The target is an RNase H type-1 domain-containing protein from Halobacteria.

Target sequence: MTPSALGTSLVLSFDGSVRYGPANATPTGAGVGYVVSEGEPLVVGSWAPAAFVSSTHVEYRALVAGARAVAALAEHRDVASLHVRGDAAAVVDAVDPARAGEAGDEVTRRRVAEVRDLFAPIPEVTYRTVSRGRNERAHELARRPHEAGRPE

Starting minibinder sequence: DLSFDEELERLLREFREFYERNPGDDDAARKFLLKLFKKFAKKFGLNEEQYLVVHDELFRFYDDVV

Backbone model:
């Protein structure tokens, strides 16, 4: 009767964040955040990657991490659909088959290929670029590693 | 028999040795790590929550190595 009774509908939200020191000249760290939810959060991720080359690469790291979490969850649940959200349009467009152009460097191509491989078993995958204000949970998670050790 | 933590350490050593023998082949490294993880998960009977936690930890390690 209802499609939701036959499988789970998931939302993946992701964000990558780079922190800069005084004068915005030197990056001091990066953070990765993602949330996989079914109305409520099921899996969240938040950590500081050991190395990064740009804010765009940190965004890809966040997306790949979230995609791996979705794929791992899909081994335990019947995932009928996935909606992917992020505020980095270049990254969202790159992994969205309907909007993808030729990817840039080889690292980017490998990350896009991994995301698509991870999502391949899911019957319906949709993508949407959203404003930062509509991505607050993922953004908070991405910033959390920058603020580790500080009292709230 | 090795403990959970000791088996995890062994898994990571096997992965690192594999990557050292096959540098630059990220797809092969990722698939190998996933194979090792699935064997580990079956051996210890990981439930969904444990599976997701260990999976996340291993692939964070993968990203730092590869």
């Amino acid at each position: 009767m209802t499609p939701s009774a036959l499988g789970t509908s998931l939302v993946l939200s992701f964000d990558g964040s780079v922190r800069y020191g005084p004068a915005n000249a030197t990056p001091t760290g990066a953070g990765v955040g993602y949330v996989v939810s079914e109305g409520e959060p099921l899996v969240v991720g938040s950590w500081a990657p050991a190395a990064f080359v740009s804010s765009t690469h940190v965004e890809y790291r966040a997306l790949v991490a979230g995609a791996r979490a979705v794929a791992a969850l899909a081994e335990h649940r019947d995932v009928a659909s996935l909606h992917v959200r992020g505020d980095a349009a270049a990254v969202v467009d790159a992994v969205d088959p309907a909007r993808a152009g030729e990817a840039g460097d080889e690292v980017t191509r490998r990350r896009v290929a991994e995301v698509r491989d991870l999502f391949a078993p899911i019957p319906e995958v949709t993508y949407r670029t959203v404003s930062r204000g509509r991505n607050e949970r993922a953004h908070e998670l991405a910033r959390r590693p920058h603020e580790a050790g500080r009292p709230e | 028999d090795l403990s959970f933590d000791e088996e995890l350490e062994r898994l990571l050593r096997e992965f690192r040795e594999f990557y050292e023998r096959n540098p630059g082949d990220d797809d092969a490294a990722r698939k190998f790590l996933l194979k090792l993880f699935k064997k580990f998960a079956k051996k210890f009977g990981l439930n969904e929550e444990q599976y997701l936690v260990v999976h996340d930890e291993l692939f964070r390690f993968y990203d730092d190595v590869v």

Every structure and binding outcome described here is computed, and none is measured.

The first design makes two swaps in the binder's third helix, L52→F and F59→L. L52 rests against the target's A72 and L73, and F59 lies against the target's R68. On the prediction, I'd call this pair a heavy loser for binding the target. The variant has no reliable placement, so its contacts cannot be read. A ring may be too bulky at 52, or leucine may cover R68 less well, but the pair does not separate these ideas. The starting sequence remains the baseline.

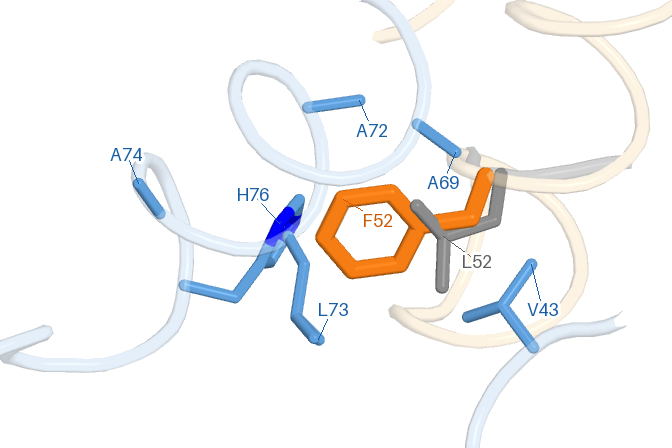
L52→F, laid onto the earlier design's pose near the target's A69, A72 and L73, with the old side chain in gray, the new one in orange and target residues in blue. Throughout, dashed lines are the polar contacts of just the one model drawn; the text follows the consensus of the predictions, so the two can differ.

The next design changes only that leucine beside the target's A72 and L73, with L52→Y. Should this swap be adopted, the target is expected to be held far more weakly. Again no dependable complex emerges. Because the swap stands alone, it suggests that this small nonpolar patch on the target's helix has little room for an aromatic ring. L52 stays.

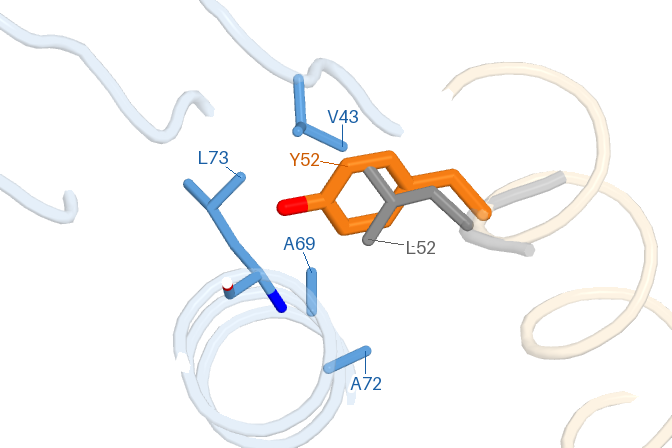
L52→Y, laid onto the earlier design's pose, with the target's V43, A69, A72 and L73.

One position back, Y51→I replaces a binder tyrosine that lies across the target's A72, E75 and H76. The variant's predicted grip on the target is much looser than before, and its position on the target is uncertain. Isoleucine is shorter and branches close to the backbone, so it probably cannot cover the surface that a flat ring spans. The baseline keeps Y51.

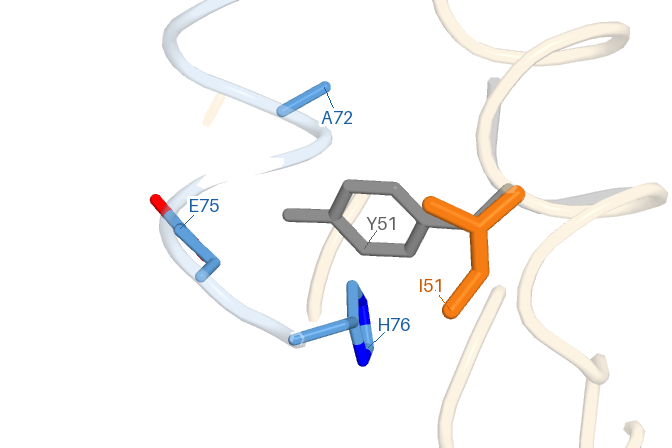
Y51→I beside the target's A72, E75 and H76.

Now K38→Y is combined with E48→P. K38, in the binder's second helix, forms a salt bridge with the target's E75. E48, in the third, sits against the target's L73 and H76 and pairs with its R77. If these swaps are made, binding is likely to be far poorer. No trustworthy arrangement is found. Both swaps remove a charge that complements the target, and proline also restricts the backbone, so either could be responsible. Neither is kept.

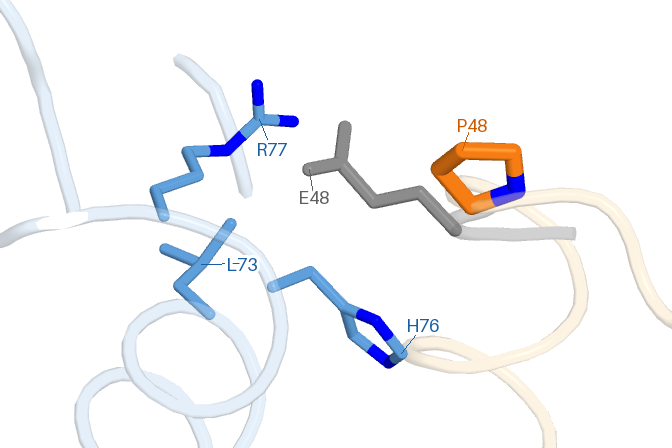
E48→P with the target's L73, H76 and R77.

Another design pairs L52→V with D56→Q. The binder's L52 touches the target's A72 and L73, while D56 hydrogen-bonds to the target's Y34. Applied to this binder, the pair is predicted to be beneficial for binding. V52 keeps the leucine's partners and adds the target's V43. Q56 still bonds to Y34, and also bonds to the backbone of the target's V44 and leans on its W47. Elsewhere, the binder's D26 stops nestling against the target's R110, and R30 loses its salt bridge to the target's D117.

A compact valine may let the helix settle closer, while glutamine offers longer reach and an amide that can donate hydrogen bonds as well as accept them. The credit cannot be divided, and both swaps enter the baseline.

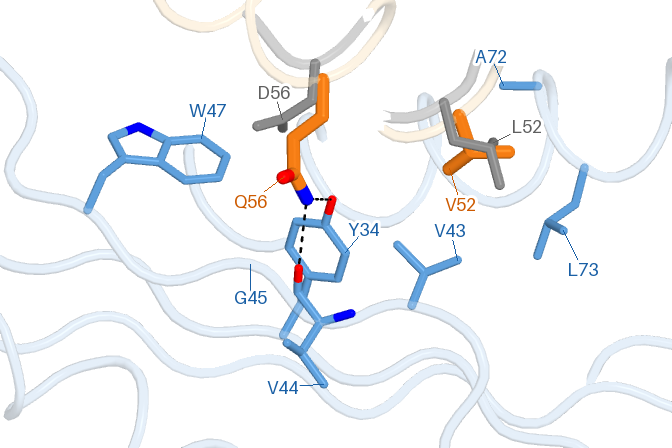
L52→V and D56→Q among the target's Y34, V43, V44, W47, A72 and L73.

On this baseline, Y51→L replaces the ring that covers the target's A72, E75 and H76. Going by the model, I'd call it a loser for binding by a wide margin. L51 touches only H76, and the binder's E48 loses its own contact with that histidine. Q56 trades its bond to the target's V44 backbone for one to the A65 backbone, and the binder's F59 backbone gains a bond to the target's R68. As with isoleucine, nonpolar character seems no substitute for tyrosine's breadth, so Y51 is retained.

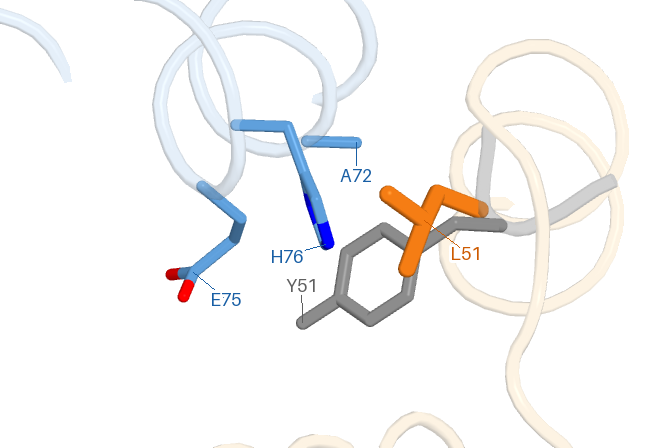
Y51→L near the target's A72, E75 and H76.

The following design joins R30→Y to Y51→R. The binder's R30 lies against the target's E114 and forms a salt bridge with it, and Y51 covers the target's A72, E75 and H76. Should both be adopted, the target is predicted to be held much more weakly. The model cannot settle on a docked position. Arginine at 51 could in principle pair with E75, but the design gives up both the ring there and a salt bridge at 30, and either loss may matter. The baseline stands.

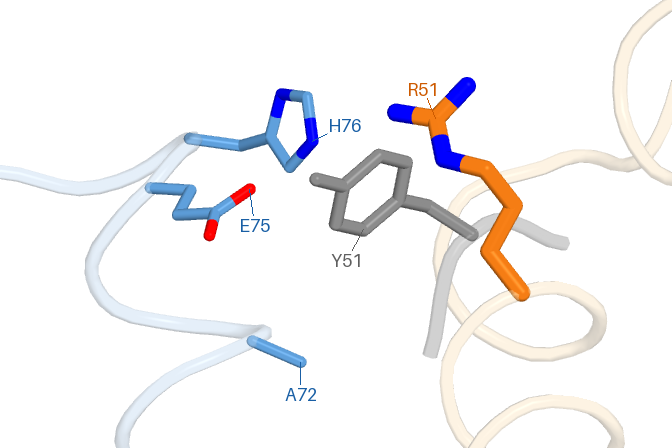
Y51→R alongside the target's A72, E75 and H76.

F40→L alters a residue in the binder's second helix that has no lasting contact with the target. This variant's modelled grip is about as tight as before. L40 also stays clear of the target, so exchanging one nonpolar side chain for another here appears to matter little. The swap is not carried forward.

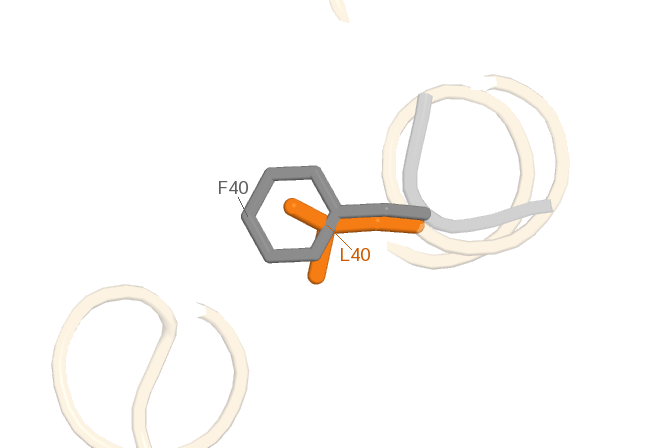
F40→L, with no target residue close enough to be drawn.

Three swaps come together next: A29→Q, K38→R and V66→T. Of these binder residues, only K38 engages the target, through its salt bridge to E75. If all three are made, binding is predicted to be better. R38 preserves the bridge, while Q29 and T66 make no regular contact. The binder's Y51 gains a hydrogen bond to the target's E75, and D64 gains a salt bridge to the target's R61, although R30 now sits near the like-charged R68 of the target. Arginine's broad charged tip may help position E75 for the tyrosine, but no swap is isolated. All three join the baseline.

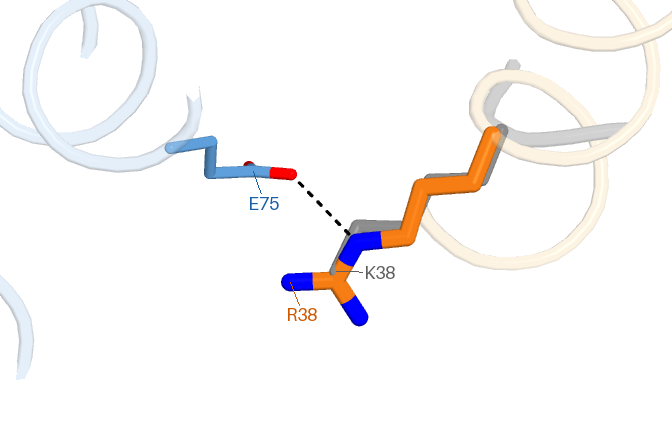
K38→R next to the target's E75.

The next design carries L34→H, E48→M and V52→A. The binder's L34 only grazes the target's E75, E48 meets the target's L73, H76 and R77, and V52 fits against its V43, A72 and L73. Applied together, the swaps are predicted to be highly detrimental to binding. No convincing bound structure results. Methionine cannot form a salt bridge with R77, alanine may underfill the nonpolar patch, and histidine could disturb the binder's own core. The cause stays open, and the baseline is unchanged.

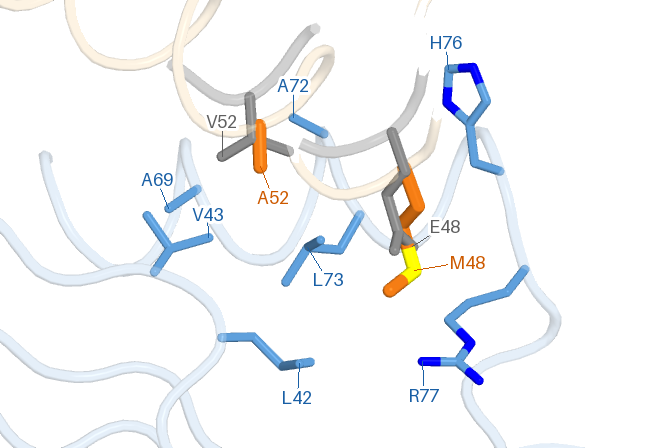
E48→M and V52→A with the target's V43, A72, L73, H76 and R77.

The set E48→V, Y51→E and V52→L reworks one stretch of the binder's third helix. E48 engages the target's L73, H76 and R77, Y51 covers its A72, E75 and H76 while bonding to E75, and V52 touches its V43, A72 and L73. From the computed result, I'd call this set a major loser for binding. V48 retains only H76, E51 is left with a hydrogen bond to H76, and the binder's Q56 slips off the target's W47. L52 keeps the valine's partners, which points suspicion toward 48 and 51 without proving it. None is adopted.

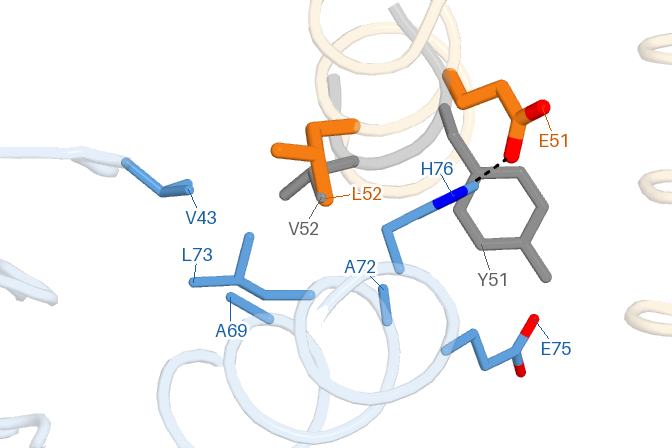
V52→L and Y51→E facing the target's V43, A72, L73, E75 and H76.

L46→R and R60→K are tried together. L46, in a binder loop, just brushes the target's H76, and R60 lies against the target's W47. Should these be adopted, the target is expected to be held far less tightly. The variant cannot be placed with any certainty. Lysine keeps the charge but lacks the flat group with which arginine can stack on tryptophan, and a charge at 46 may unsettle the loop. Either is plausible, and both original residues stay.

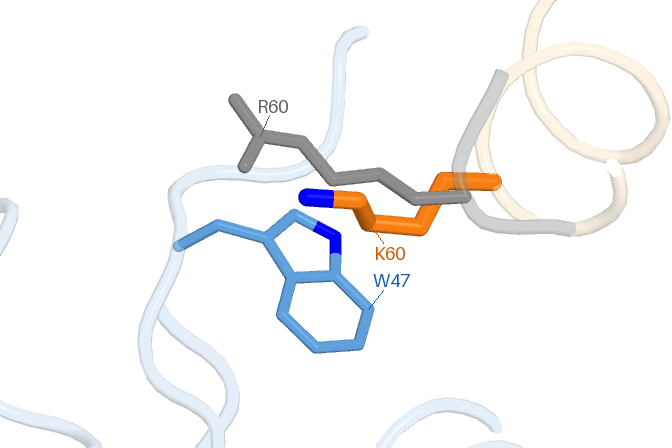
R60→K beside the target's W47.

F37→I changes a residue in the binder's second helix that does not regularly touch the target. The variant's predicted grip is tighter than before. I37 makes no direct contact either, but Q56 now bonds to the backbone of the target's A65 and rests on its A69, while leaving W47. The binder's R30 also moves away from the target's R68, easing a likely repulsion. The effect seems indirect, perhaps through a shift in how the binder's helices fit together. I37 becomes part of the baseline.

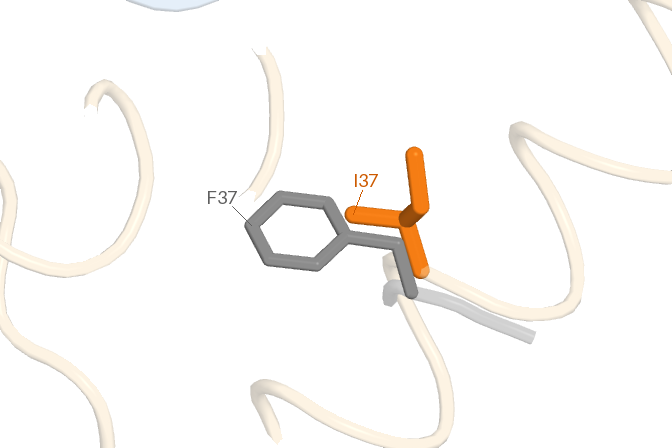
F37→I, with no target residue near enough to appear.

E48→D shortens the binder's acid that lies along the target's L73 and H76 and pairs with its R77. If this swap is made, binding is likely to be poorer. D48 still touches H76, but in this model it reaches neither L73 nor R77. Since the charge is unchanged, glutamate's extra carbon probably matters, letting it rest on L73 while presenting its acid to the arginine. E48 remains.

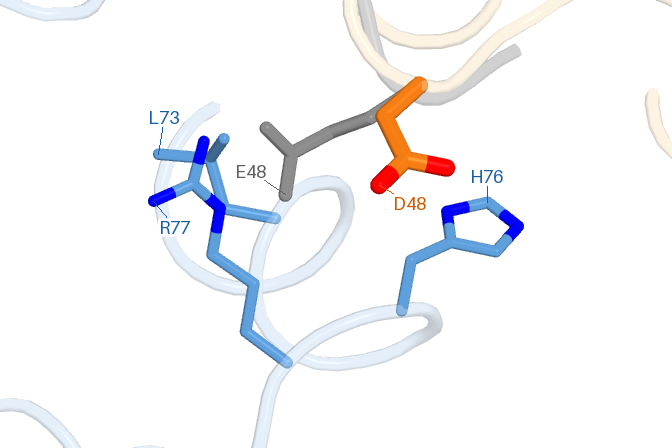
E48→D with the target's L73, H76 and R77.

F40→L returns, now on a baseline that includes I37, and the binder's F40 still has no stable target contact. Applied here, the swap is predicted to be neutral for binding. L40 again stays off the interface, so the position seems to accept either residue in both settings. The baseline keeps F40.

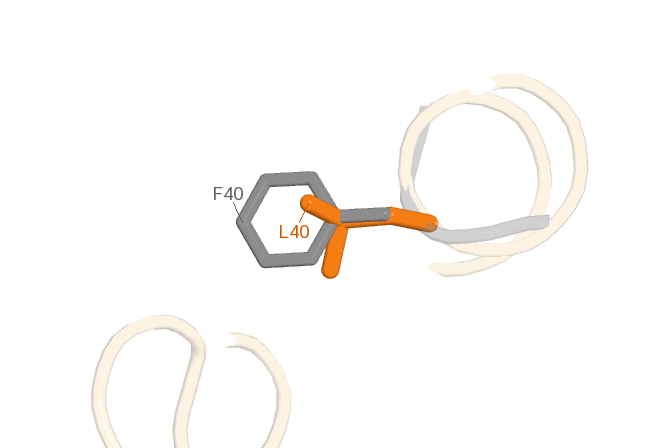
F40→L, with no target residue within drawing range.

Next door, K39→A removes a binder charge that has no consistent partner on the target. As modelled, I'd call it neutral for binding. A39 gains no contact, which suggests that a charge in this helix matters little unless it has a partner, as R38 does. The swap is left out.

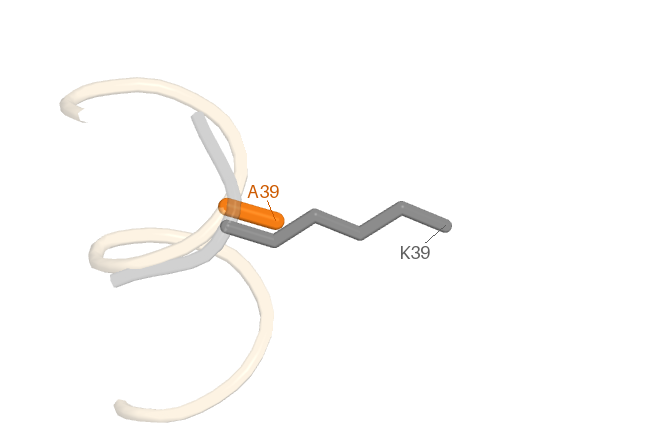
K39→A, with no target residue close enough to show.

Another design combines R30→K, E48→R and D63→E. The binder's R30 lies against and pairs with the target's E114, E48 meets its L73, H76 and R77, and D63 forms salt bridges with its R61, R68 and R111. Should all three be adopted, the target is predicted to be held much more weakly.

K30 keeps the bridge to E114 but approaches the target's R68. R48 touches H76 and puts a positive charge beside R77. E63 keeps its bridges and lies along R61 and R68, but nears the target's acidic E114. Each swap thus brings like charges together, which probably outweighs the binder's D27 moving away from the target's D117. The baseline holds.

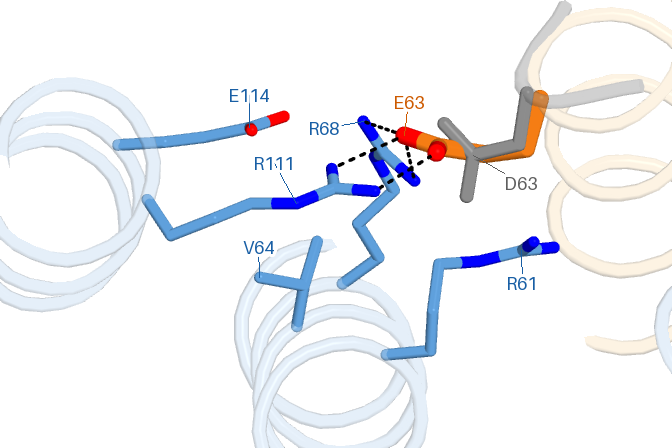
D63→E among the target's R61, R68, R111 and E114.

In the binder's first helix, E17→A replaces a residue with no sustained target contact. The variant's computed grip is essentially no tighter or looser than before. A17 is likewise out of contact, as fits a position with little role in recognition. E17 is kept.

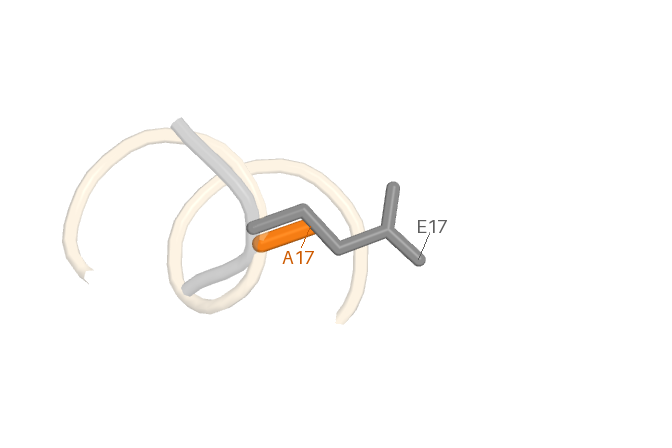
E17→A, with no target residue nearby to draw.

D26→Q, E48→D and D63→Q alter three of the binder's acids. D26 rests against and pairs with the target's R110, E48 engages its L73, H76 and R77, and D63 bridges to its R61, R68 and R111. If these swaps are made, binding is likely to be far poorer. Q26 loses touch with the target, and Q63 only skims R61 and R68. D48 touches H76 and this time does reach R77, though it again misses L73.

The binder's V52 and Q56 gain contacts with the target's A69 and R68, respectively, and D27 leaves the target's D117, but these changes evidently do not compensate. The predicted loss is larger than with E48→D alone, so neutralizing 26, 63 or both probably adds to it. The baseline is retained.

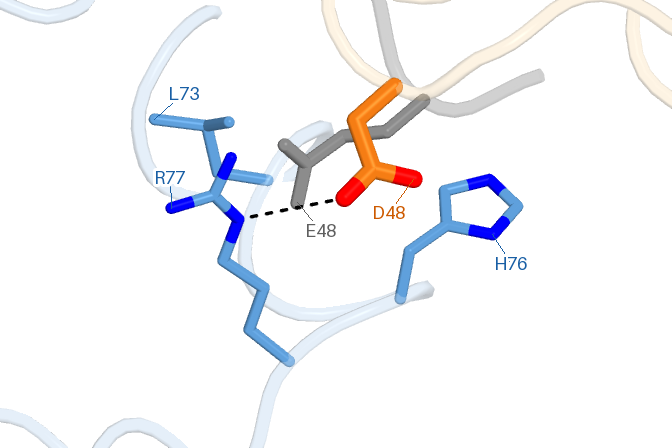
E48→D near the target's L73, H76 and R77.

The best design overall carries A29→Q, F37→I, K38→R, L52→V, D56→Q and V66→T. It is predicted to bind far better than the starting sequence, and its interface is modelled with confidence.

Final sequence: DLSFDEELERLLREFREFYERNPGDDDAQRKFLLKLIRKFAKKFGLNEEQYVVVHQELFRFYDDVT

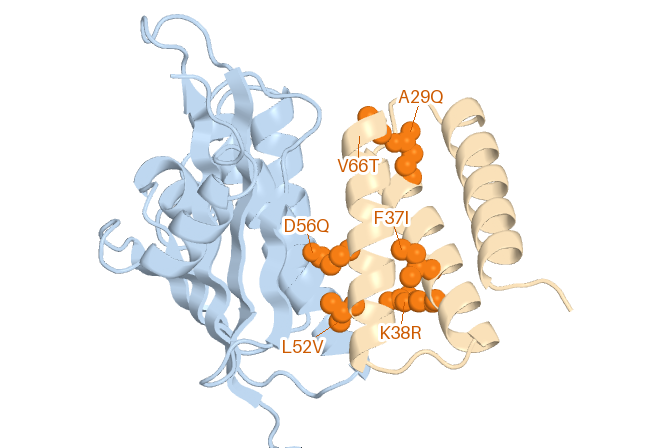
The whole final complex, with the target in pale blue, the binder in pale orange and the side chains that differ from the start as orange spheres.

Against this target, the predictions favor a binder helix laid along the target's A65 to H76, with a close fit in the middle and complementary charges around it. Binder position 51 prefers tyrosine, which spans the target's A72, E75 and H76 and bonds to E75. Position 52 suits a modest nonpolar side chain such as valine against the target's V43, A72 and L73. Valine arrives together with glutamine at 56, which reaches the target's Y34, A69 and A65 backbone. The binder's H55 and F59 against the target's R68, and R60 against its W47, complete this surface, though none is tested alone. Behind it, isoleucine is favored over phenylalanine at binder position 37.

Around that center, the predictions favor glutamate at 48, long enough to meet both L73 and R77 on the target. They also support acids at 26, 63 and 64 facing the target's R110, R61, R68 and R111, and arginines at 30 and 38 facing its E114 and E75, although this evidence comes from grouped swaps and modelled contacts. Binder positions 17, 39 and 40 tolerate the swaps tried. The changes to avoid, by these predictions, are an aromatic ring at 52, losing the tyrosine at 51, shortening the acid at 48, and combinations that remove salt bridges or bring like charges together.